# Reading a nanobody interface on a dynein light chain

## The surface being covered

The target is a dynein light chain from Digenea, the flukes; the sequence shown may be one domain of it. Dynein light chains are small subunits of the motor complexes that move along microtubules.

Target sequence: MPDVKALILSAEMDFDMQDEALQVAAEAVDRCTAPEEIPGYIKREFDNKHDAPWHCVVGKNFYSYFTYETDKFIFFTLRGKDFLLYKTPK

The binder covers a mixed surface. One stretch of target strand, Leu7 to Glu12, offers nonpolar side chains, the small polar Ser10 and exposed backbone. Beside it lie Phe73 and Phe75, with the acidic Asp82 further along. Target loops contribute Lys5, Lys60 and the run from Tyr63 to Tyr68, rich in aromatic rings.

The binder is a nanobody, numbered sequentially along its chain.

Starting design: QVQLQESGGGLVQAGGSLRLSCAASGTTYIIDSMGWYRQAPGKERELVAGILRSRRALYADSVKSRFTISRDNAKNTVYLQMNSLKPEDTAVYYCAAVVRRGSVQRYWGQGTQVTVSS

The predicted pose of the binder on its target:
């Protein structure tokens, strides 16, 4: 298993789902050829495995403001990129 | 608003030590994480060390064993003890804090210069 260097910066999410977010993000970085594909990869995996709709932002310096469903938000850094992943209410 | 004030930077010879401090003010919200980043000329800003409210820490491989991050949750202050400094550690060091206020926001300090001479 590759050595994944990640730091959760802020989260309101079940621990199992946090682990999944880190793993899916690592997969996205490894498999996507273009960086702009990374957020879509992560969003699609979460939409398919969990109730939609999910949203993902990937970058190095961004401001955000959003509403998220209880226990469905994580903000983390991995491999030099910041990731924001959250679900909105239906 | 959240304000971050770094201190402790300066000039030091290789092999020496410095201790950086950063105090956060201007918020009643809990700070979920704090950390130190650095940026050398011509390079991208990189994570040096991060620390959660639980005091669990993560380090970049290049500073592991030489640097120690710690935090005082009551004072909203993060520290970076830098030992066995190398010229490659020369950079502007930035404090960061992540705060939740309806959504998540990361705040940055102004930076403190660390210069390690050979």
């Amino acid at each position: 298993m590759p050595d994944v260097k990640a730091l959760i910066l802020s989260a309101e999410m079940d621990f199992d789902m946090q682990d999944e977010a880190l793993q899916v993000a690592a997969e996205a970085v490894d498999r996507c050829t273009a960086p702009e594909e990374i957020p879509g990869y992560i969003k699609r995996e979460f939409d398919n495995k969990h109730d939609a709709p999910w949203h993902c932002v990937v970058g190095k310096n961004f401001y955000s403001y959003f509403t998220y469903e209880t226990d469905k938000f994580i903000f983390f850094t991995l491999r030099g990129k910041d990731f924001l992943l959250y679900k909105t209410p239906k | 608003q959240v304000q971050l004030q770094e201190s402790g930077g300066g000039l030091v010879q290789a092999g020496g030590s410095l201790r950086l401090s950063c105090a956060a003010s201007g918020t009643t919200y809990i700070i979920d994480s704090m950390g130190w980043y650095r940026q050398a000329p011509g390079k991208e800003r990189e994570l040096v060390a991060g620390i959660l409210r639980s005091r669990r820490a993560l380090y970049a491989d290049s500073v592991k064993s030489r640097f120690t991050i710690s935090r005082d949750n009551a004072k909203n202050t993060v520290y970076l003890q830098m030992n066995s400094l190398k010229p490659e550690d020369t950079a502007v060091y930035y404090c960061a804090a992540v705060v939740r206020r309806g959504s998540v926001q990361r705040y940055w300090g102004q930076g403190t210069q660390v210069t390690v001479s050979s």

In this design, CDR1 uses Asp32 and Ser33 to reach the target's Ser10 and the backbone of Leu9. CDR2 places Leu52 and Leu58 against Leu7. CDR3 sets Val98 and Val104 among nonpolar target residues, while Arg100 and Arg106 pair with Glu12 and Asp82. Framework residues Glu44 and Asp61 form salt bridges with Lys60 and Lys5.

Structures and outcomes alike come from computation, not from experiment. Each design below changes the incumbent, the best design so far, and is compared with it. Try to guess each outcome before reading on.

## CDR2 along the Leu7 strand

The first mutation is Leu52Asn. In the starting design, Leu52 lies against the target's Leu7, one nonpolar side chain on another.

Leu52Asn on this binder is predicted to bind the target far more tightly, and it becomes the incumbent. Asn52 still rests against Leu7. Nearby, the binder's Arg56 now reaches Leu7 and Leu58 gains contact with Lys5. A plausible reading is that a small, neutral, polar side chain suits this spot, though the contacts do not account for so large a gain.

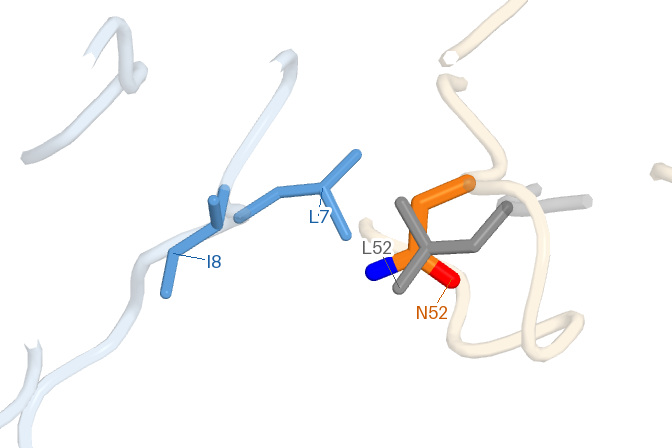
Close-up of Leu52Asn, with the old side chain in gray, the new one in orange and the target's Leu7 and Ile8 in blue. In every panel, a dashed line is a polar contact in that particular model; a bond that most other predictions lack is treated as absent in the text.

The next design carries two mutations, Asn52Asp and Leu58His. Asn52 touches Leu7, and Leu58 covers Lys5, Ala6 and Leu7.

What the pair does, in the prediction, is reduce binding, so the incumbent stays. Asp52 only grazes Ile8, and Arg56 loses Leu7. His58 keeps all three of its neighbours and adds a hydrogen bond to the backbone of Ala6. The negative charge at 52 may sit poorly beside nonpolar residues, but the two changes cannot be separated here.

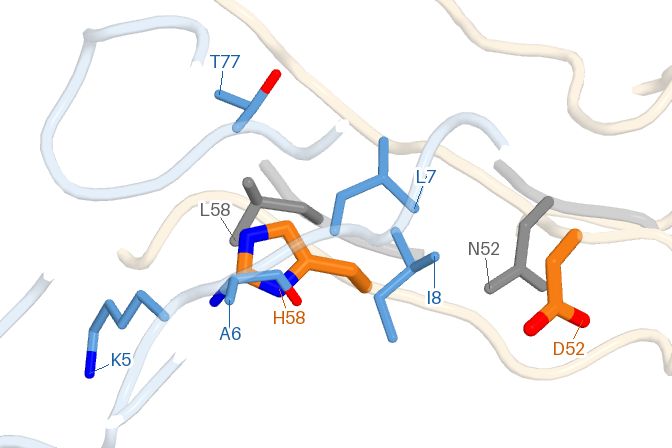
Close-up of Asn52Asp and Leu58His near the target's Lys5, Ala6, Leu7, Ile8 and Thr77.

## The end of CDR3, facing Asp82

Arg106Lys swaps one positively charged side chain for another. In the incumbent, Arg106 makes a salt bridge with the target's Asp82 and lies against Phe75.

According to the prediction, Arg106Lys makes the binder better at holding the target, and it is carried forward. Lys106 keeps the salt bridge but gives up Phe75. Ser103 now hydrogen-bonds to the backbone of Ser64 and touches Phe66, while the backbone of Val104 also bonds to Ser64. The retained charge fits Asp82, and the added contacts nearby may explain the gain.

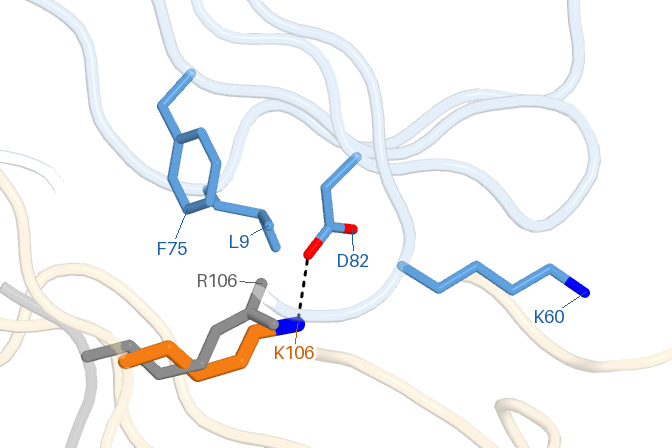
Close-up of Arg106Lys near the target's Leu9, Lys60, Phe75 and Asp82.

## Paired changes across the three loops

Asp32Gly and Arg100His come together. Asp32, in CDR1, hydrogen-bonds to Ser10 and lies against it. Arg100, in CDR3, bonds to the backbone of Ala11 and covers Phe73.

For this variant, predicted affinity is greatly decreased relative to the incumbent, which stays. The model does not place either new side chain reliably, so there are no new contacts to interpret. Glycine has no side chain with which to replace the bond to Ser10, a likely cost, but the share of each mutation is unknown.

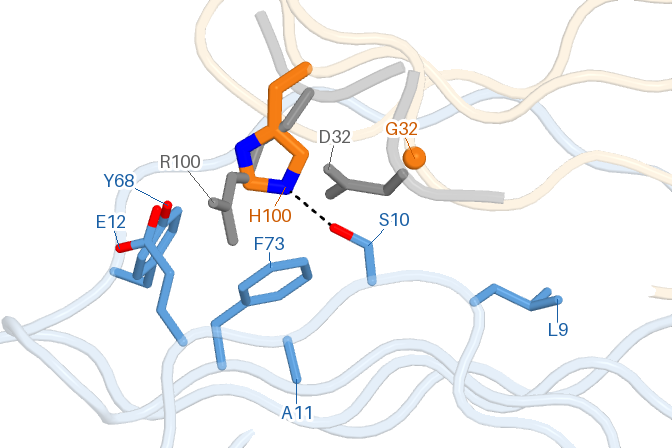
Close-up of Asp32Gly and Arg100His near the target's Leu9, Ser10, Ala11, Glu12, Tyr68 and Phe73.

Asn52Trp and Val104Tyr put large aromatic side chains at two positions. Asn52 touches Leu7. Val104 sits among Phe66, Phe73 and Phe75, and its backbone bonds to Ser64.

This double mutant is predicted to bind the target far more loosely, and the incumbent stays. Neither aromatic side chain has a trustworthy position in the model. Excess bulk is a reasonable suspicion, though the design cannot say at which site.

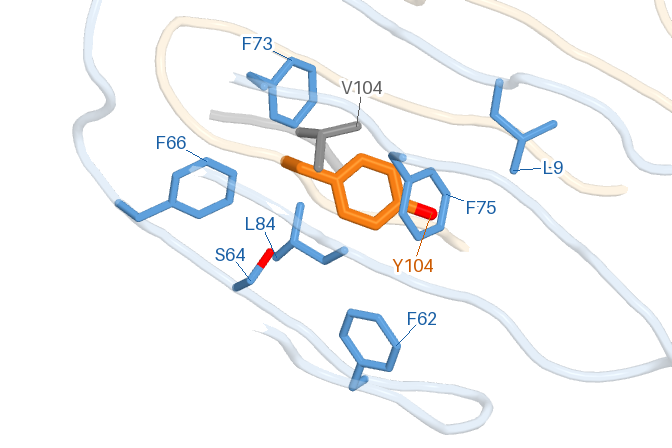
Close-up of Val104Tyr near the target's Leu9, Phe62, Ser64, Phe66, Phe73, Phe75 and Leu84.

Leu58Ser and Ser103Tyr make one side chain smaller and another larger. Leu58 covers Lys5, Ala6 and Leu7. Ser103 bonds to the backbone of Ser64 and nestles against Tyr65 and Phe66.

What this pair does, by prediction, is reduce binding severely; the incumbent is kept. The new contacts are again too uncertain to describe. Serine offers less nonpolar surface than leucine, and tyrosine is far bulkier than serine, so either change could contribute.

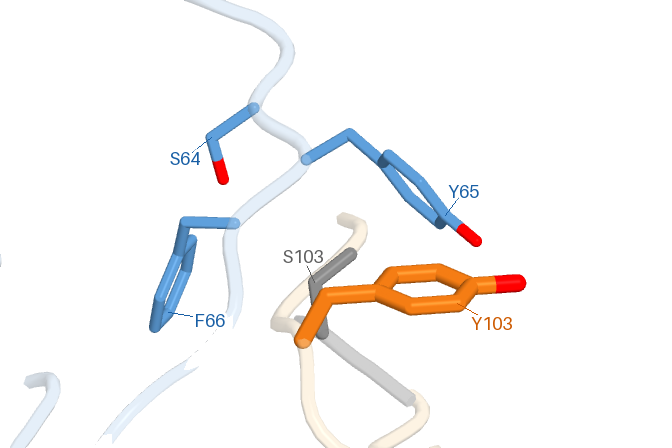
Close-up of Ser103Tyr near the target's Ser64, Tyr65 and Phe66.

## CDR2 and CDR1, from rim to strand

Arg53Tyr changes a CDR2 residue that has no steady contact with the target.

According to the prediction, Arg53Tyr makes the binder no better or worse at holding the target, and it is not carried forward. Tyr53 makes no steady contact either. Ser103 loses its hydrogen bond to the backbone of Ser64, yet the predicted outcome hardly moves. The simplest inference is that position 53 lies outside the working interface.

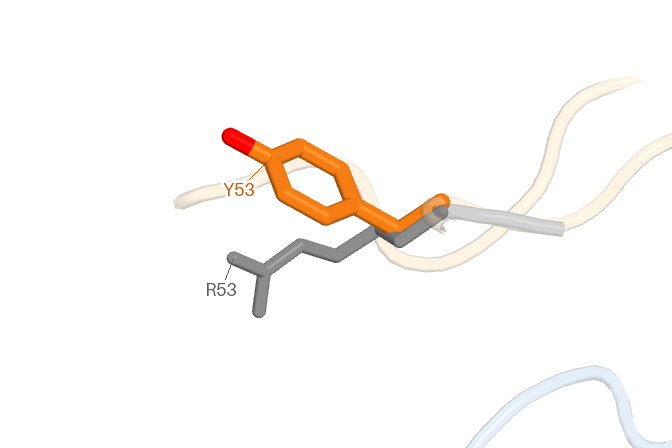
Close-up of Arg53Tyr, where no target residue is close enough to be drawn.

Ser33His and Gly50Tyr enlarge two neighbouring parts of the interface. Ser33, in CDR1, hydrogen-bonds to the backbone of Leu9 and rests against that residue. Gly50, in CDR2, makes only slight contact with Leu7.

With both mutations in place, predicted affinity is greatly decreased relative to the incumbent, which remains. The model gives no dependable placement for His33 or Tyr50. Both replacements are much larger than the originals, so crowding is possible, with no way to divide the blame.

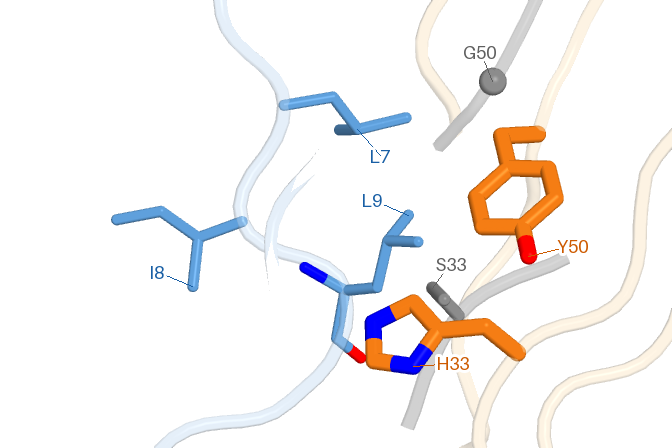
Close-up of Ser33His and Gly50Tyr near the target's Leu7, Ile8 and Leu9.

Ser33Pro tests position 33 alone. The residue replaced is the same serine, bonded to the backbone of Leu9.

Ser33Pro on this binder is predicted to bind the target far more loosely, and the incumbent stays. Pro33 cannot be placed with confidence. Its side chain has no group for hydrogen bonding, so the loss of serine's bond to Leu9 is a likely part of the cost.

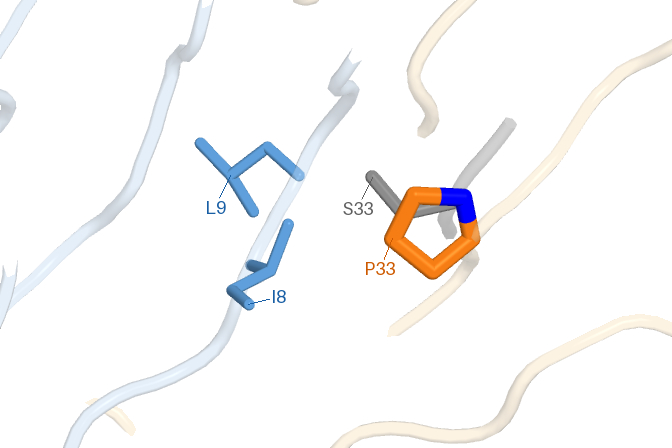
Close-up of Ser33Pro near the target's Ile8 and Leu9.

## The CDR3 core and its neighbours

Val104Lys puts a charged side chain where Val104 touches Phe66, Phe73 and Phe75.

What Val104Lys does, in the prediction, is reduce binding by a large margin, leaving the incumbent in place. No reliable contacts can be assigned to Lys104. A positive charge is probably a poor match for a pocket lined by three phenylalanines.

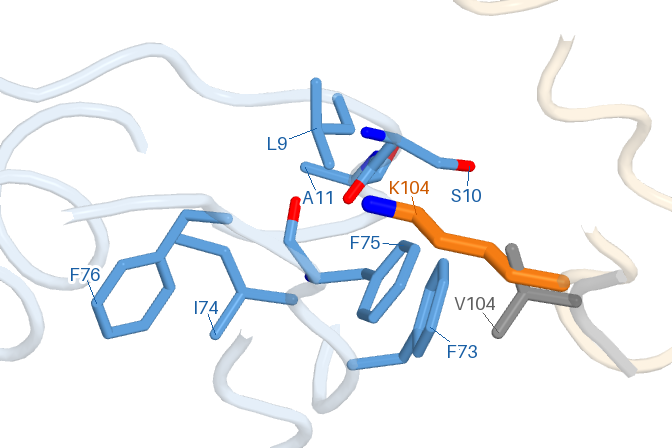
Close-up of Val104Lys, laid onto the earlier design's pose, near the target's Leu9, Ser10, Ala11, Phe73, Ile74, Phe75 and Phe76.

Asn52Lys returns to CDR2, again replacing the asparagine that rests against Leu7.

According to the prediction, Asn52Lys makes the binder far worse at holding the target, so Asn52 is retained. Lys52 loses Leu7 and has only a glancing contact with Ile8. A long, charged side chain seems ill suited to these nonpolar neighbours.

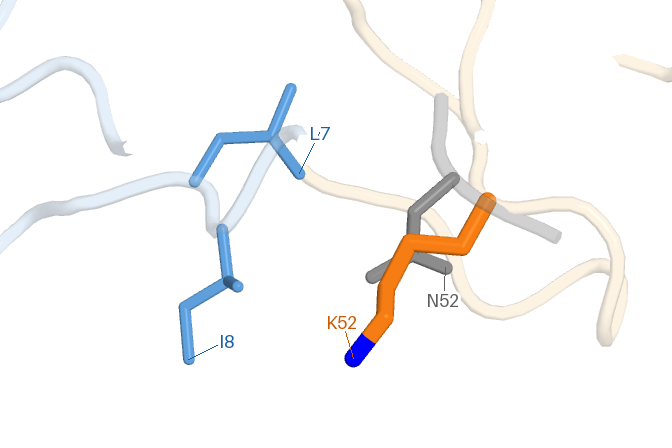
Close-up of Asn52Lys near the target's Leu7 and Ile8.

Ser33Gly and Arg100Gln change CDR1 and CDR3 together. Ser33 holds the backbone of Leu9, while Arg100 bonds to the backbone of Ala11 and covers Phe73.

For the combined variant, predicted affinity is greatly decreased relative to the incumbent, which is kept. Gly33 merely grazes Leu9. Gln100 still covers Phe73 and gains a hydrogen bond to Tyr68, but loses the one to Ala11. Glycine cannot supply serine's side-chain bond, a probable cost, though the effect of Arg100Gln is not isolated.

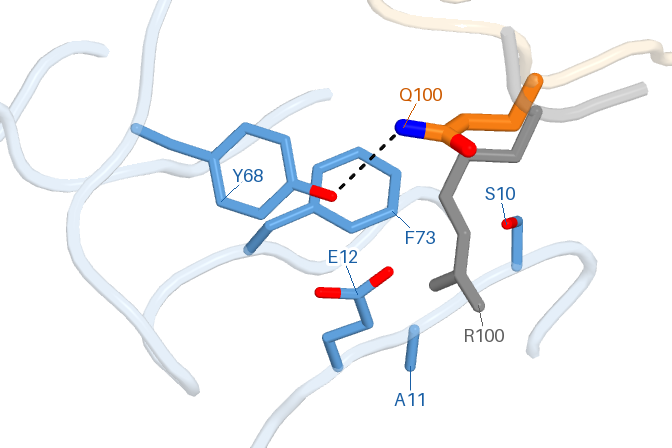
Close-up of Arg100Gln near the target's Ser10, Ala11, Glu12, Tyr68 and Phe73.

Val104Leu keeps position 104 nonpolar but makes it larger. Val104 touches Phe66, Phe73 and Phe75, and its backbone bonds to Ser64.

Val104Leu is predicted to bind the target more loosely, and the incumbent stays. Leu104 keeps Phe66 and Phe75 but loses Phe73 and the backbone bond. Ser103 and Gln105 lose their hydrogen bonds to the backbone of Ser64, and Ser103 also leaves Phe66. The extra size may disturb this stretch of CDR3.

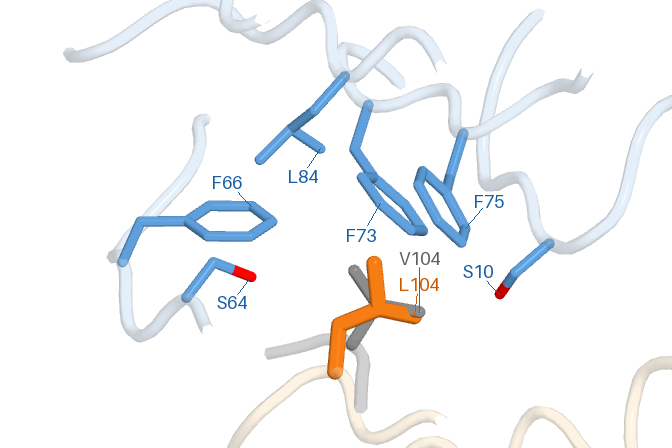
Close-up of Val104Leu near the target's Ser10, Ser64, Phe66, Phe73, Phe75 and Leu84.

Gly50Asp places a charge at the CDR2 position that has only slight contact with Leu7.

What Gly50Asp does, by prediction, is reduce binding strongly, and the incumbent holds. Asp50 now lies against Leu9. More contact does not bring a better prediction here, perhaps because a negative charge meets a nonpolar side chain.

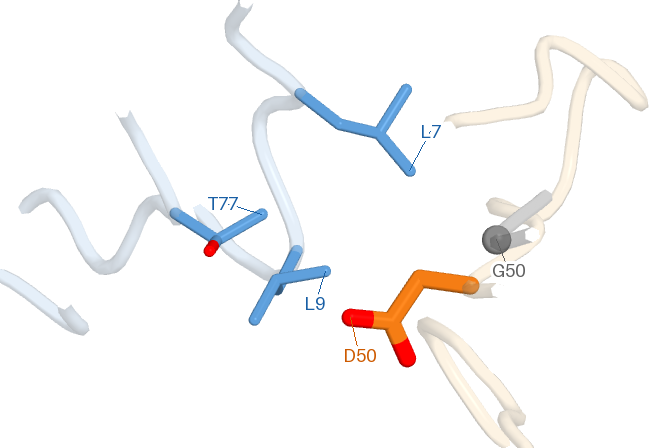
Close-up of Gly50Asp near the target's Leu7, Leu9 and Thr77.

Val98Phe enlarges a nonpolar CDR3 residue that touches Leu9 and Phe75.

According to the prediction, Val98Phe makes the binder worse at holding the target, and Val98 stays. Phe98 keeps both contacts. Val104 touches Ser10 but loses its backbone bond to Ser64, while Ser103 loses its own bond there and its contact with Tyr65. The larger ring may shift its neighbours.

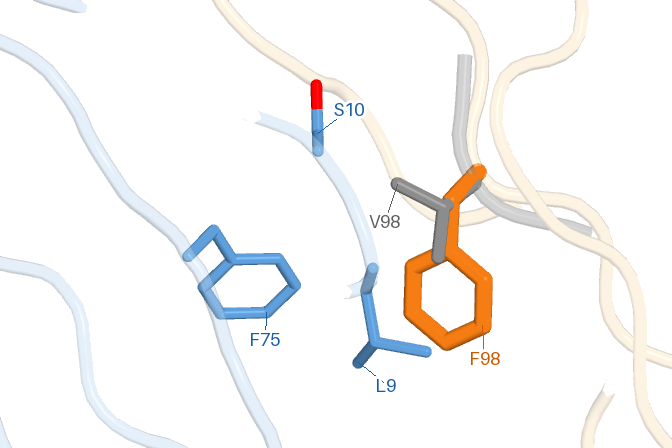
Close-up of Val98Phe near the target's Leu9, Ser10 and Phe75.

## The CDR2 rim and the ends of the site

Arg56Gln and Ala57Thr alter adjacent CDR2 residues. Arg56 rests against Leu7, and Ala57 has no steady contact with the target.

With this pair, predicted affinity is increased relative to the incumbent, and both mutations are carried forward. Gln56 and Thr57 each make only slight contact with Leu7. These contacts do not explain the gain, and neither mutation can claim it alone.

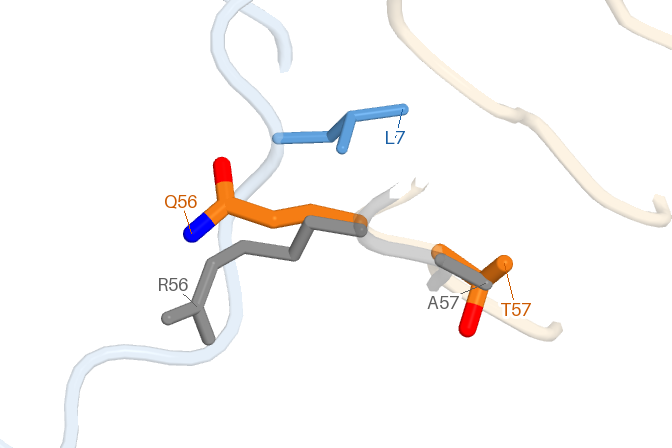
Close-up of Arg56Gln and Ala57Thr near the target's Leu7.

Val98Trp and Ser103Ile make two CDR3 residues larger. Val98 touches Leu9 and Phe75. Ser103 bonds to the backbone of Ser64 and rests against Tyr65 and Phe66.

This double mutant is predicted to bind the target far more loosely, so the incumbent stays. Trp98 keeps Leu9 but loses Phe75. Ile103 touches Tyr65, Phe66 and Tyr68, and Val104 reaches Ser10. Isoleucine's side chain cannot make serine's hydrogen bond, one possible cost alongside tryptophan's bulk.

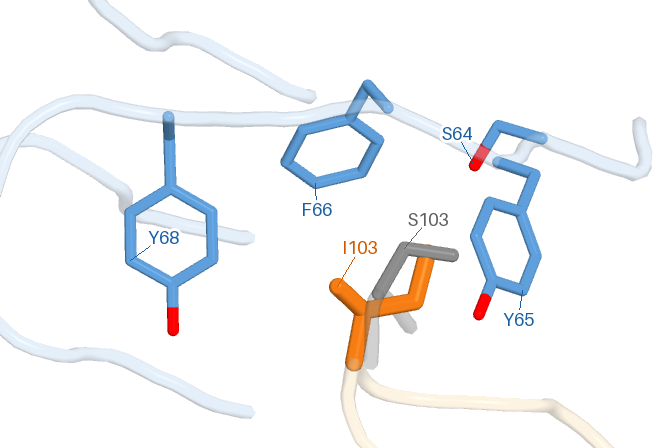
Close-up of Ser103Ile near the target's Ser64, Tyr65, Phe66 and Tyr68.

Asp32Asn removes a negative charge while changing size very little. Asp32 hydrogen-bonds to Ser10 and lies against it.

What Asp32Asn does, in the prediction, is reduce binding, and the incumbent is retained. Asn32 still touches Ser10 but no longer bonds to it. Arg100 gains a hydrogen bond to Tyr68, which evidently does not compensate. The lost bond to Ser10 is the likeliest reason.

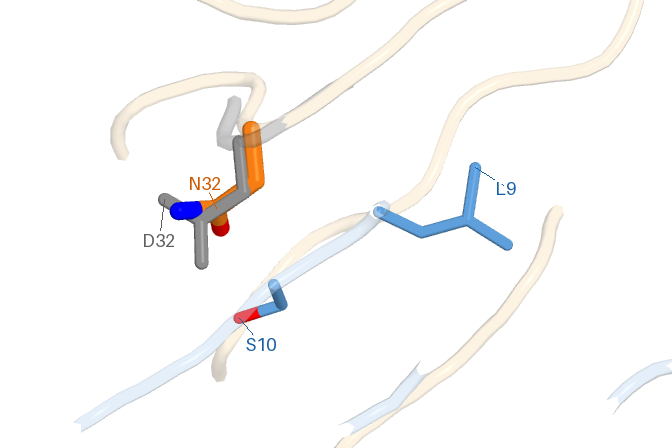
Close-up of Asp32Asn near the target's Leu9 and Ser10.

## The design that remains

The best design combines Leu52Asn, Arg106Lys, Arg56Gln and Ala57Thr. Its predicted binding is far better than that of the starting design. In its modelled interface, Asn52 also hydrogen-bonds to the backbone of Ile8, and Arg100 forms a salt bridge with Glu12.

Final design: QVQLQESGGGLVQAGGSLRLSCAASGTTYIIDSMGWYRQAPGKERELVAGINRSRQTLYADSVKSRFTISRDNAKNTVYLQMNSLKPEDTAVYYCAAVVRRGSVQKYWGQGTQVTVSS

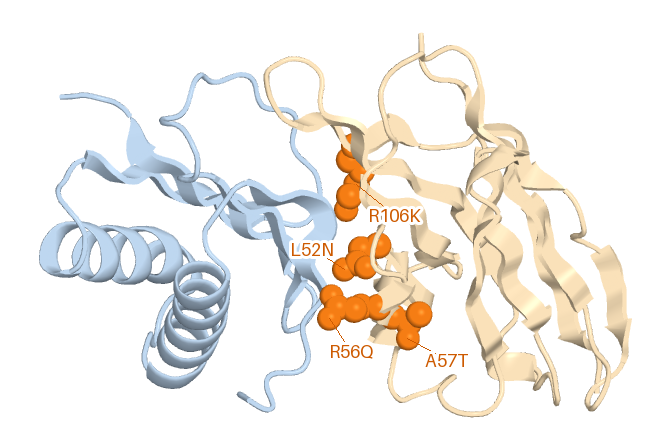
The whole final complex, with the target in pale blue, the binder in pale orange and the side chains that differ from the start as orange spheres.

## What this target wants from a binder

The predictions favor small polar side chains facing the Leu7 to Ser10 strand. Ser33 suits the backbone of Leu9, and Asp32 suits Ser10. At position 52, a neutral asparagine is favored over leucine and lysine; aspartate and tryptophan also fared poorly, but only in company. Gly50 is best left without a charge, and probably without bulk.

In CDR3, the predictions favor compact nonpolar residues at 98 and 104, where valine meets Leu9 and the phenylalanines. Larger nonpolar side chains are disfavored, and a charge at 104 much more so. A positive charge at 106 answers Asp82, with lysine preferred to arginine. Ser103 appears valuable for its bond to the backbone of Ser64, but its replacements were never tested alone.

The same caution applies to Arg100 and Leu58: their contacts argue for keeping them, without isolating their worth. Gln56 and Thr57 are favored as a pair. Position 53 appears free to vary, at least between arginine and tyrosine. The framework salt bridges to Lys5 and Lys60 look sensible but remain untested.

The broader lesson is to match polarity and size before counting contacts. Here, added contact often accompanies a weaker prediction, especially when it comes with misplaced charge or extra bulk.